User: The target's only tryptophan sits on a strand, among aromatic and charged neighbours. The protein is a putative auto-transporter adhesin head GIN domain-containing protein from Flavobacteriaceae, possibly just one domain, and the design is a 66-residue minibinder.

Target: MKKIIFLLAIIGFLGCDSEDTGDCFQKAGEIVQNEVEVANFSEIMVYDKIKLFIEQGDKQKVVIETGENLMNEVTAEVIDNQLILMNENVCNLVRDYEITKIYVTVPDLTYLRHAGNIPLESVGTLNFENLWLVSENQALDPEIHTNGDFKLDLDVENLRITNDNYSNYFLIGTVENFDGFFAAGDGRLEARDLIVQHYEIFHRGTNKLIINPQQSLKGEIVSYGDIISVNRPPEVDVEEKFRGKLIFE

Starting binder: SDQQIDFIIRNAVFRYLRKNGKWVSGSKIYRIILEVREIAKEYNLSEEEIKELAIEALQEVLEEQQ

Structure prediction before any mutation:
Amino acid sequence: MKKIIFLLAIIGFLGCDSEDTGDCFQKAGEIVQNEVEVANFSEIMVYDKIKLFIEQGDKQKVVIETGENLMNEVTAEVIDNQLILMNENVCNLVRDYEITKIYVTVPDLTYLRHAGNIPLESVGTLNFENLWLVSENQALDPEIHTNGDFKLDLDVENLRITNDNYSNYFLIGTVENFDGFFAAGDGRLEARDLIVQHYEIFHRGTNKLIINPQQSLKGEIVSYGDIISVNRPPEVDVEEKFRGKLIFE
Amino acid sequence: SDQQIDFIIRNAVFRYLRKNGKWVSGSKIYRIILEVREIAKEYNLSEEEIKELAIEALQEVLEEQQ
Repeated sequence: MKKIIFLLAIIGFLGCDSEDTGDCFQKAGEIVQNEVEVANFSEIMVYDKIKLFIEQGDKQKVVIETGENLMNEVTAEVIDNQLILMNENVCNLVRDYEITKIYVTVPDLTYLRHAGNIPLESVGTLNFENLWLVSENQALDPEIHTNGDFKLDLDVENLRITNDNYSNYFLIGTVENFDGFFAAGDGRLEARDLIVQHYEIFHRGTNKLIINPQQSLKGEIVSYGDIISVNRPPEVDVEEKFRGKLIFE
Repeated sequence: SDQQIDFIIRNAVFRYLRKNGKWVSGSKIYRIILEVREIAKEYNLSEEEIKELAIEALQEVLEEQQ
């Protein structure tokens, strides 16, 4: 009885020390890599506390890089053709948020959902036929973030973005058809160096969409956010339904 | 609300397109949303009825593209 009470008091005291998040990186151990074998996939969903790198290559490969003591709580699982990337470490790594990195090599990618808050990046140019970038949380799931950025070098036939909150898109390269659905929020599109033949944009967001259309620009501006086009294509059909403007540089 | 109806329609359409490896322009998707929302409000459709109508409208668009 008395010894058990003493042990519970010690455990309770150690629990108070667990609020010191500054020590989490030091407890991670040495940085190691683990290649994870998973089923074939063409979709990715990434959660928080993960720095994702995506590379195109002929053979699928998934590599987790993190502290040796964190590895057991970082998972990569395929469900219904979707690679789900999660970091379930209970320690808050906010100050060292990029300690866990996942490198994905994939021959084809059709859907990329950012449910985390650490910017994801391409390694080299991603050459896919149909790619859908998603940052949204209409279901109000507490585990889904909508402020994770995309930094991508693309050579894509059909690109779609669905954005409803705060994620930013920093895109370079080439796209034939770009379909932008900025349903709400303050997400920014930085695509001055993305050469796009045909844009279709629904813009109900409040931030700027900076674009470089070559042949056509169509759509609607229905809130405060501007579309800033660095080039005037031969076909322009954009309705300005509120205070946001189509601006040509 | 109109926003909730639009969310149901959009999710049904996008899920179907993803599952079937199909692509439809944003302007056609927006048209589907407008048309289905009008019907959903006029007839007080349930969420499941809205999903079904959205998929039917999408399938008509896909057939026209063939």

Reply: Every structure and effect here is predicted, and none is measured. Edits name binder residues, and each mutant is built on the running best and compared with it.

User: The starting binder has no reliable pose, so its Glu47, in helix 3, has no known partner. Explain what Glu47Lys does to binding.

Reply: It enhances predicted binding and becomes the running best. Lys47 makes no lasting target contact, so contacts don't explain the gain.

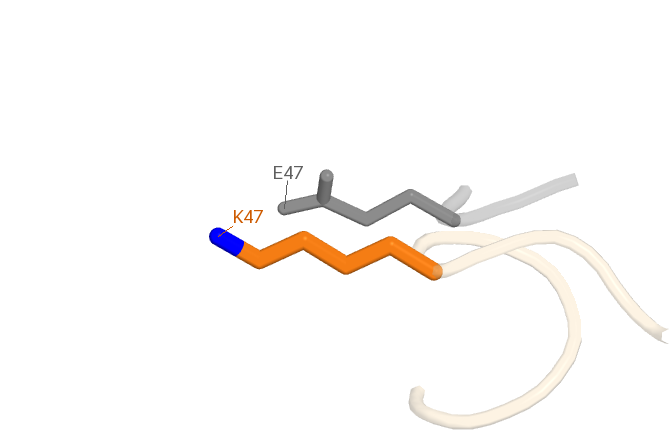
Glu47Lys, with the old side chain gray and the new one orange; target residues, blue in close-ups, are too distant to appear. Throughout, dashed lines are the polar contacts of just the one model drawn; the description keeps to bonds found in a majority of the models.

User: In helix 1, Phe7 rests on target Gln138 and Asn11 is free. In helix 2, Tyr30 meets target Phe202 and hydrogen-bonds to Glu220. Determine whether binding rises after Phe7Gln/Asn11His/Tyr30Trp.

Reply: Yes, predicted binding rises, and all three are kept. Gln7 lies against target Gln138 and Ala139, His11 stays free, and Trp30 covers target Phe202 and Arg204. The broader ring may suit that pair, though no edit is isolated.

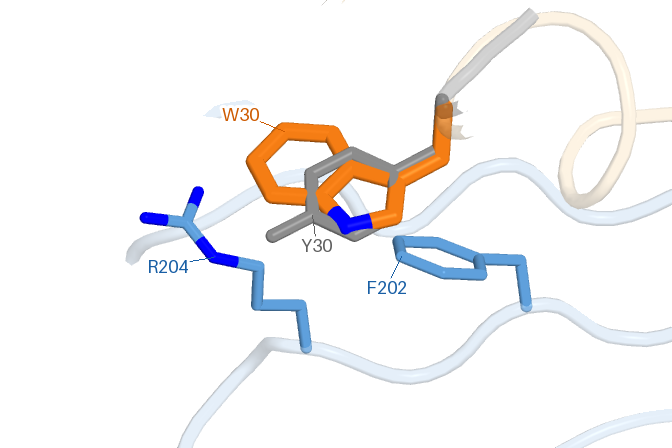
Tyr30Trp beside target Phe202 and Arg204.

User: Lys19 in helix 1 pairs with target Asp80, the loop's Trp23 lies on target Arg160 and Asp179, and Trp30 covers target Phe202 and Arg204. Judge Lys19Asp/Trp23Phe/Trp30Leu: does binding drop?

Reply: Yes, it drops sharply in the prediction, and the mutant is discarded. No reliable pose remains. Shrinking both tryptophans or reversing the charge could be responsible.

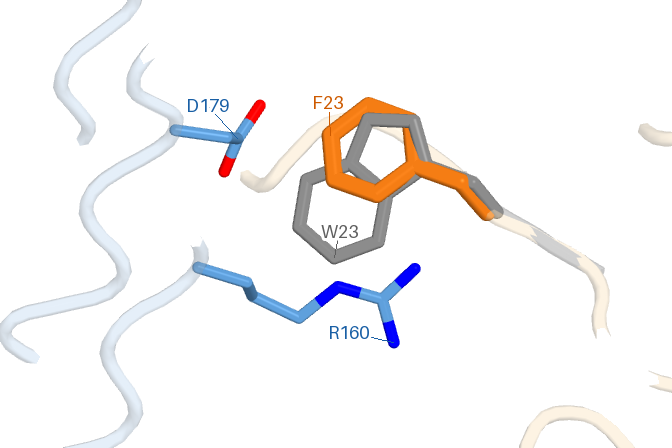
Trp23Phe with target Arg160 and Asp179.

User: Gln3 in helix 1 grazes target Gln138 and Leu140, Gln7 meets target Gln138 and Ala139, and Ile33 in helix 2 brushes target Phe181. What does Gln3Phe/Gln7His/Ile33Val do?

Reply: It greatly impairs predicted binding and is dropped. The model finds no dependable pose, and these modest contacts don't reveal why.

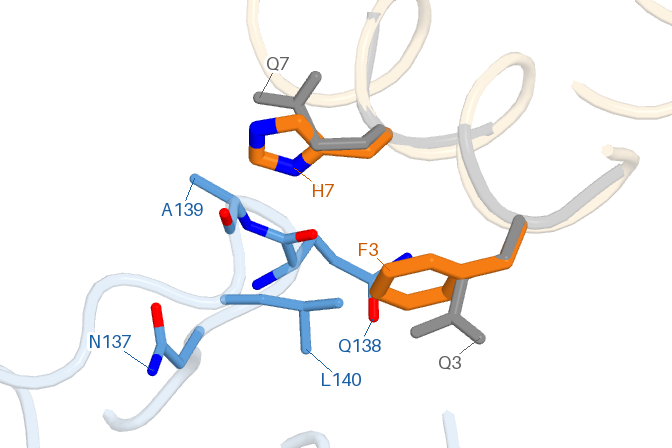
Gln7His and Gln3Phe near target Gln138, Ala139 and Leu140.

User: Arg15 in helix 1 has no lasting target contact. Does binding rise after Arg15Glu?

Reply: Yes, computed binding rises, so Glu15 stays. It has no firm partner either, and Lys19 loses its salt bridge to target Asp80, leaving the gain unexplained.

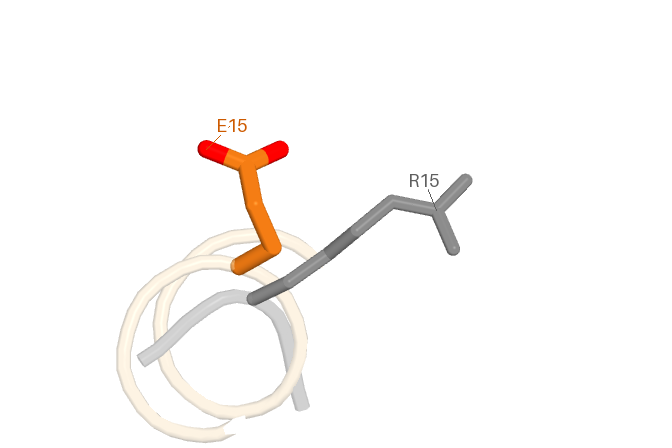
Arg15Glu, with no target residue close enough to draw.

User: In helix 1, Arg10 touches target Gln138 and sits near Arg204, Phe14 lies on target Trp132, Thr162 and Phe181, and Leu17 meets target Trp132. Judge Arg10Gln/Phe14Leu/Leu17Met: does binding drop?

Reply: No, it is predicted to climb, making this the running best. Gln10 touches target Gln138 and Phe181, Leu14 fits against target Trp132, Glu136 and Thr162, and Met17 stays on that tryptophan. Relieving the repulsion between arginines plausibly helps, but the three share the credit.

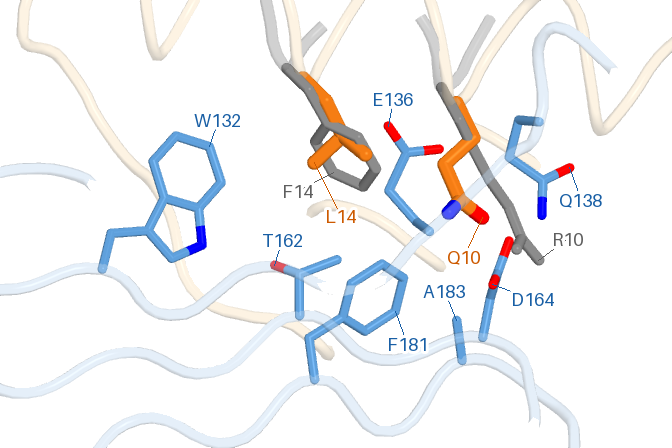
Phe14Leu and Arg10Gln among target Trp132, Glu136, Gln138, Thr162 and Phe181.

User: Glu15 now skims target Arg113, while Arg18 in helix 1 rests on target Tyr111 and forms a salt bridge with Glu43. Explain the effect of Glu15Asp/Arg18Tyr.

Reply: Modelled binding suffers badly, and neither edit is kept. Asp15 has no stable contact. Tyr18 hydrogen-bonds to target Glu43 and Gln82 and touches Tyr111 and Trp132, but these contacts may not replace the charge pair.

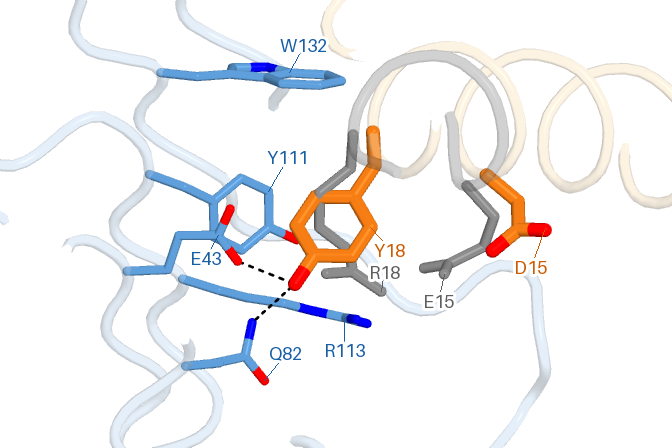
Arg18Tyr and Glu15Asp near target Glu43, Gln82, Tyr111, Arg113 and Trp132.

User: Gln7 touches target Gln138, Met17 meets target Trp132, and the backbone of Gly26 in helix 2 hydrogen-bonds to target Asp179. Determine whether binding rises after Gln7Tyr/Met17Val/Gly26Arg.

Reply: No, predicted binding falls steeply, so the running best stands. Tyr7 keeps its partner, but Val17 leaves target Trp132. Arg26 pairs with target Asp179 while approaching the like-charged Arg160. The pose shifts, perhaps to accommodate its bulk.

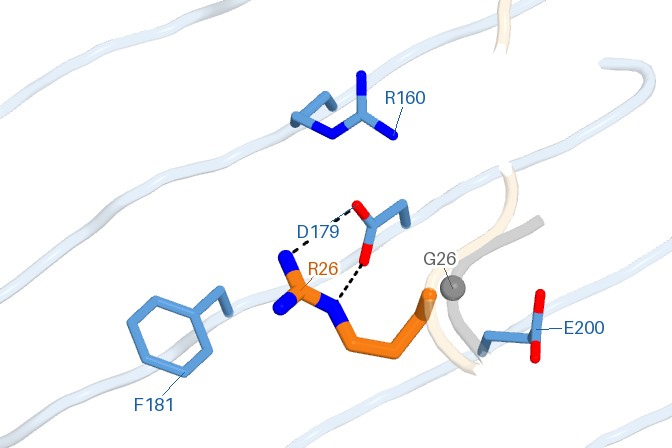
Gly26Arg with target Arg160, Asp179, Phe181 and Glu200.

User: Neither Gln3 nor Gln4, early in helix 1, holds a steady target contact. Judge Gln3Glu/Gln4Ile: does binding drop?

Reply: No, computed binding climbs, and both carry forward. Neither new residue engages the target, but Gln10 now hydrogen-bonds to target Asp164, and His11 to target Glu136 and Gln138. The benefit may be indirect, through how the helix sits.

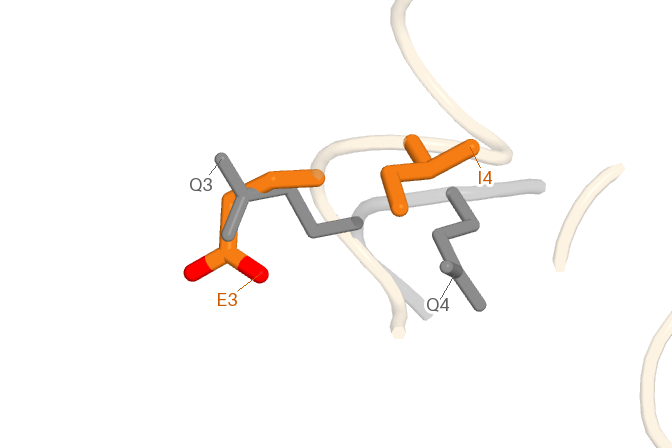
Gln4Ile and Gln3Glu, with no target residue within drawing range.

User: Trp30 still covers target Phe202 and Arg204. Explain what Trp30Gln does.

Reply: It severely weakens predicted binding, so Trp30 stays. Gln30 touches target Phe202 and hydrogen-bonds to Arg204, while Gln10 and His11 lose their hydrogen bonds. A broad ring probably suits these aromatic and cationic side chains better than an amide does.

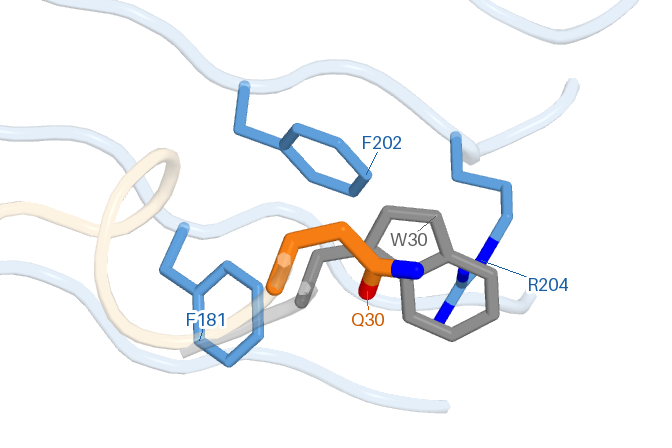
Trp30Gln beside target Phe181, Phe202 and Arg204.

User: Gln7 rests on target Ala139, Leu14 on target Trp132, Glu136 and Thr162, and Met17 on that same tryptophan. Does binding rise after Gln7Leu/Leu14Val/Met17Asp?

Reply: No, it is expected to fall a long way, and the edits are dropped. No convincing pose emerges. A shorter side chain and a carboxylate probably cover target Trp132 poorly, though neither is tried alone.

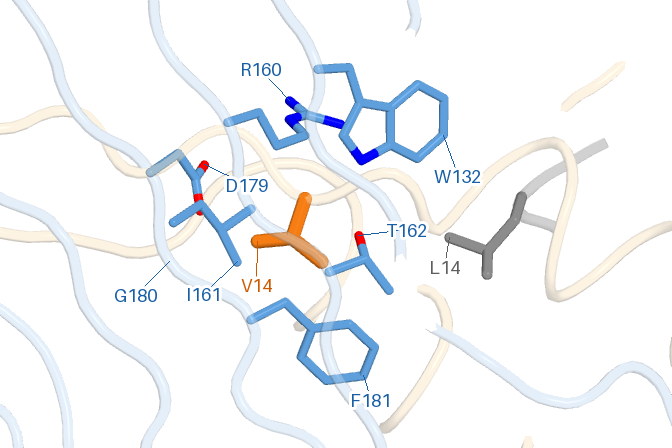
Leu14Val near target Trp132, Thr162 and Phe181.

User: Arg18 retains its contact with target Tyr111 and its salt bridge to Glu43. Judge Arg18Phe: does binding drop?

Reply: Yes, modelled binding drops heavily, so Arg18 remains. Phe18 touches target Glu43, Tyr111 and Trp132, but the salt bridge goes, as do the hydrogen bonds of Gln10 and His11. Together with the tyrosine mutant, this suggests that the positive charge matters.

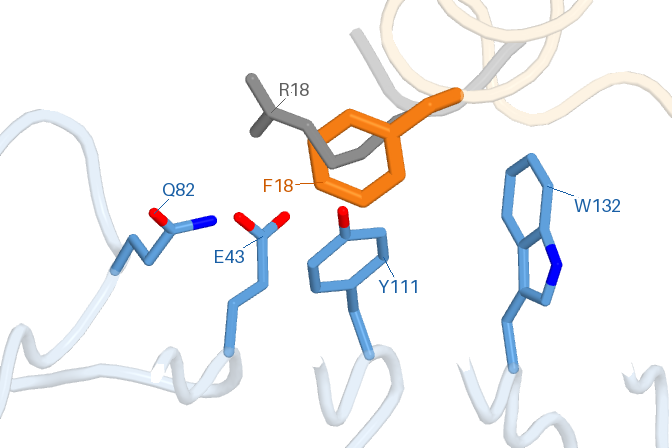
Arg18Phe among target Glu43, Gln82, Tyr111 and Trp132.

User: Trp23 lies against target Trp132 and Arg160, Gly26 grazes target Asp179, Phe181 and Phe202, and Ser27 in helix 2 hydrogen-bonds to target Glu220. What does Trp23Val/Gly26Ile/Ser27Ala do?

Reply: It strongly impairs predicted binding and is set aside. No trustworthy pose survives. Losing the ring, losing the hydroxyl and crowding the glycine's position could each contribute.

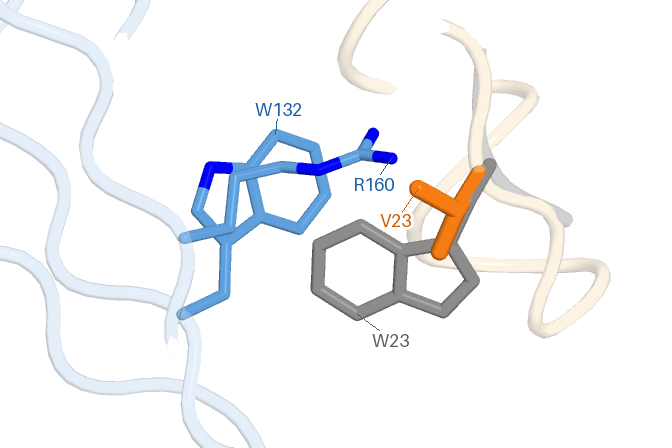
Trp23Val with target Trp132 and Arg160.

User: His11 hydrogen-bonds to target Glu136 and Gln138. Determine whether binding rises after His11Leu.

Reply: No, predicted binding falls, and His11 stays. Leu11 touches target Ala139 but cannot make those bonds, and Gln10 loses its bond to target Asp164. This patch seems to prefer a polar partner.

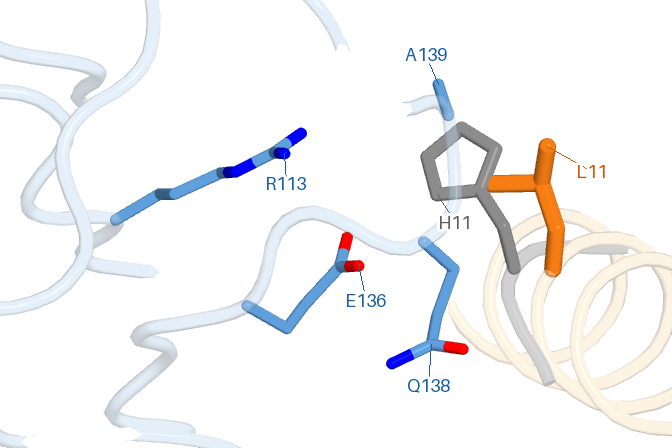
His11Leu near target Arg113, Glu136, Gln138 and Ala139.

User: Gly26 lightly touches target Asp179, Phe181 and Phe202, and Ile33 brushes target Phe181. Judge Gly26Tyr/Ile33Tyr: does binding drop?

Reply: Yes, computed binding drops sharply, and the running best is unchanged. No reliable pose is found. Every larger residue tried at binder position 26 fares badly, hinting at little room, although each comes with other edits.

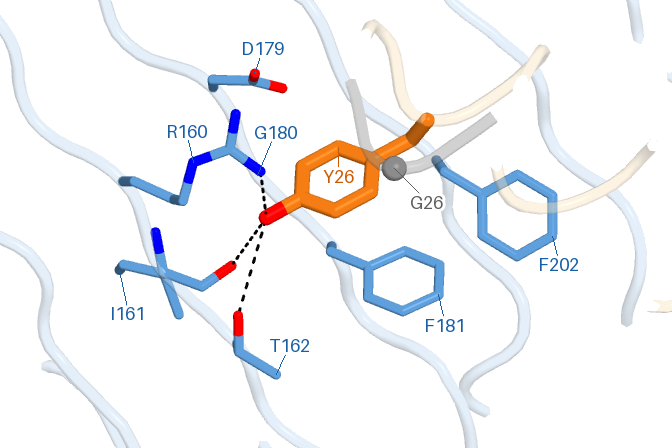
Gly26Tyr against target Arg160, Asp179, Phe181 and Phe202.

User: Which design is best overall?

Reply: The one completed by Gln3Glu/Gln4Ile, which also carries Phe7Gln/Arg10Gln/Asn11His/Phe14Leu/Arg15Glu/Leu17Met/Tyr30Trp/Glu47Lys. It has a confident modelled interface and is predicted to bind far better than the start.

Final binder: SDEIIDQIIQHAVLEYMRKNGKWVSGSKIWRIILEVREIAKEYNLSKEEIKELAIEALQEVLEEQQ

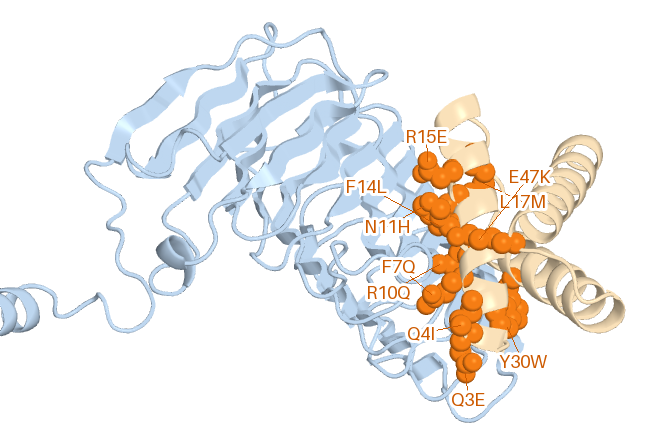
The final complex, with the target pale blue, the binder pale orange and side chains that differ from the start as orange spheres.

User: What does this target want from a binder?

Reply: Single edits give the clearest evidence. The predictions favor a positive Arg18 for target Glu43, a broad aromatic Trp30 over target Phe202 and Arg204, and a hydrogen-bonding His11 for target Glu136 and Gln138.

With less certainty, they favor nonpolar Leu14, Met17 and Trp23 around target Trp132, a neutral Gln10 by target Asp164, and a tiny Gly26. In the model, Ser27 also bonds to target Glu220, the Val24 backbone bonds to target Arg160, and Ile29 rests on target Phe181.

They argue against trading the salt bridge at binder position 18 for a ring, shrinking either binder tryptophan, putting leucine at 11, shortening the side chains at 14 and 17, or adding bulk at 26.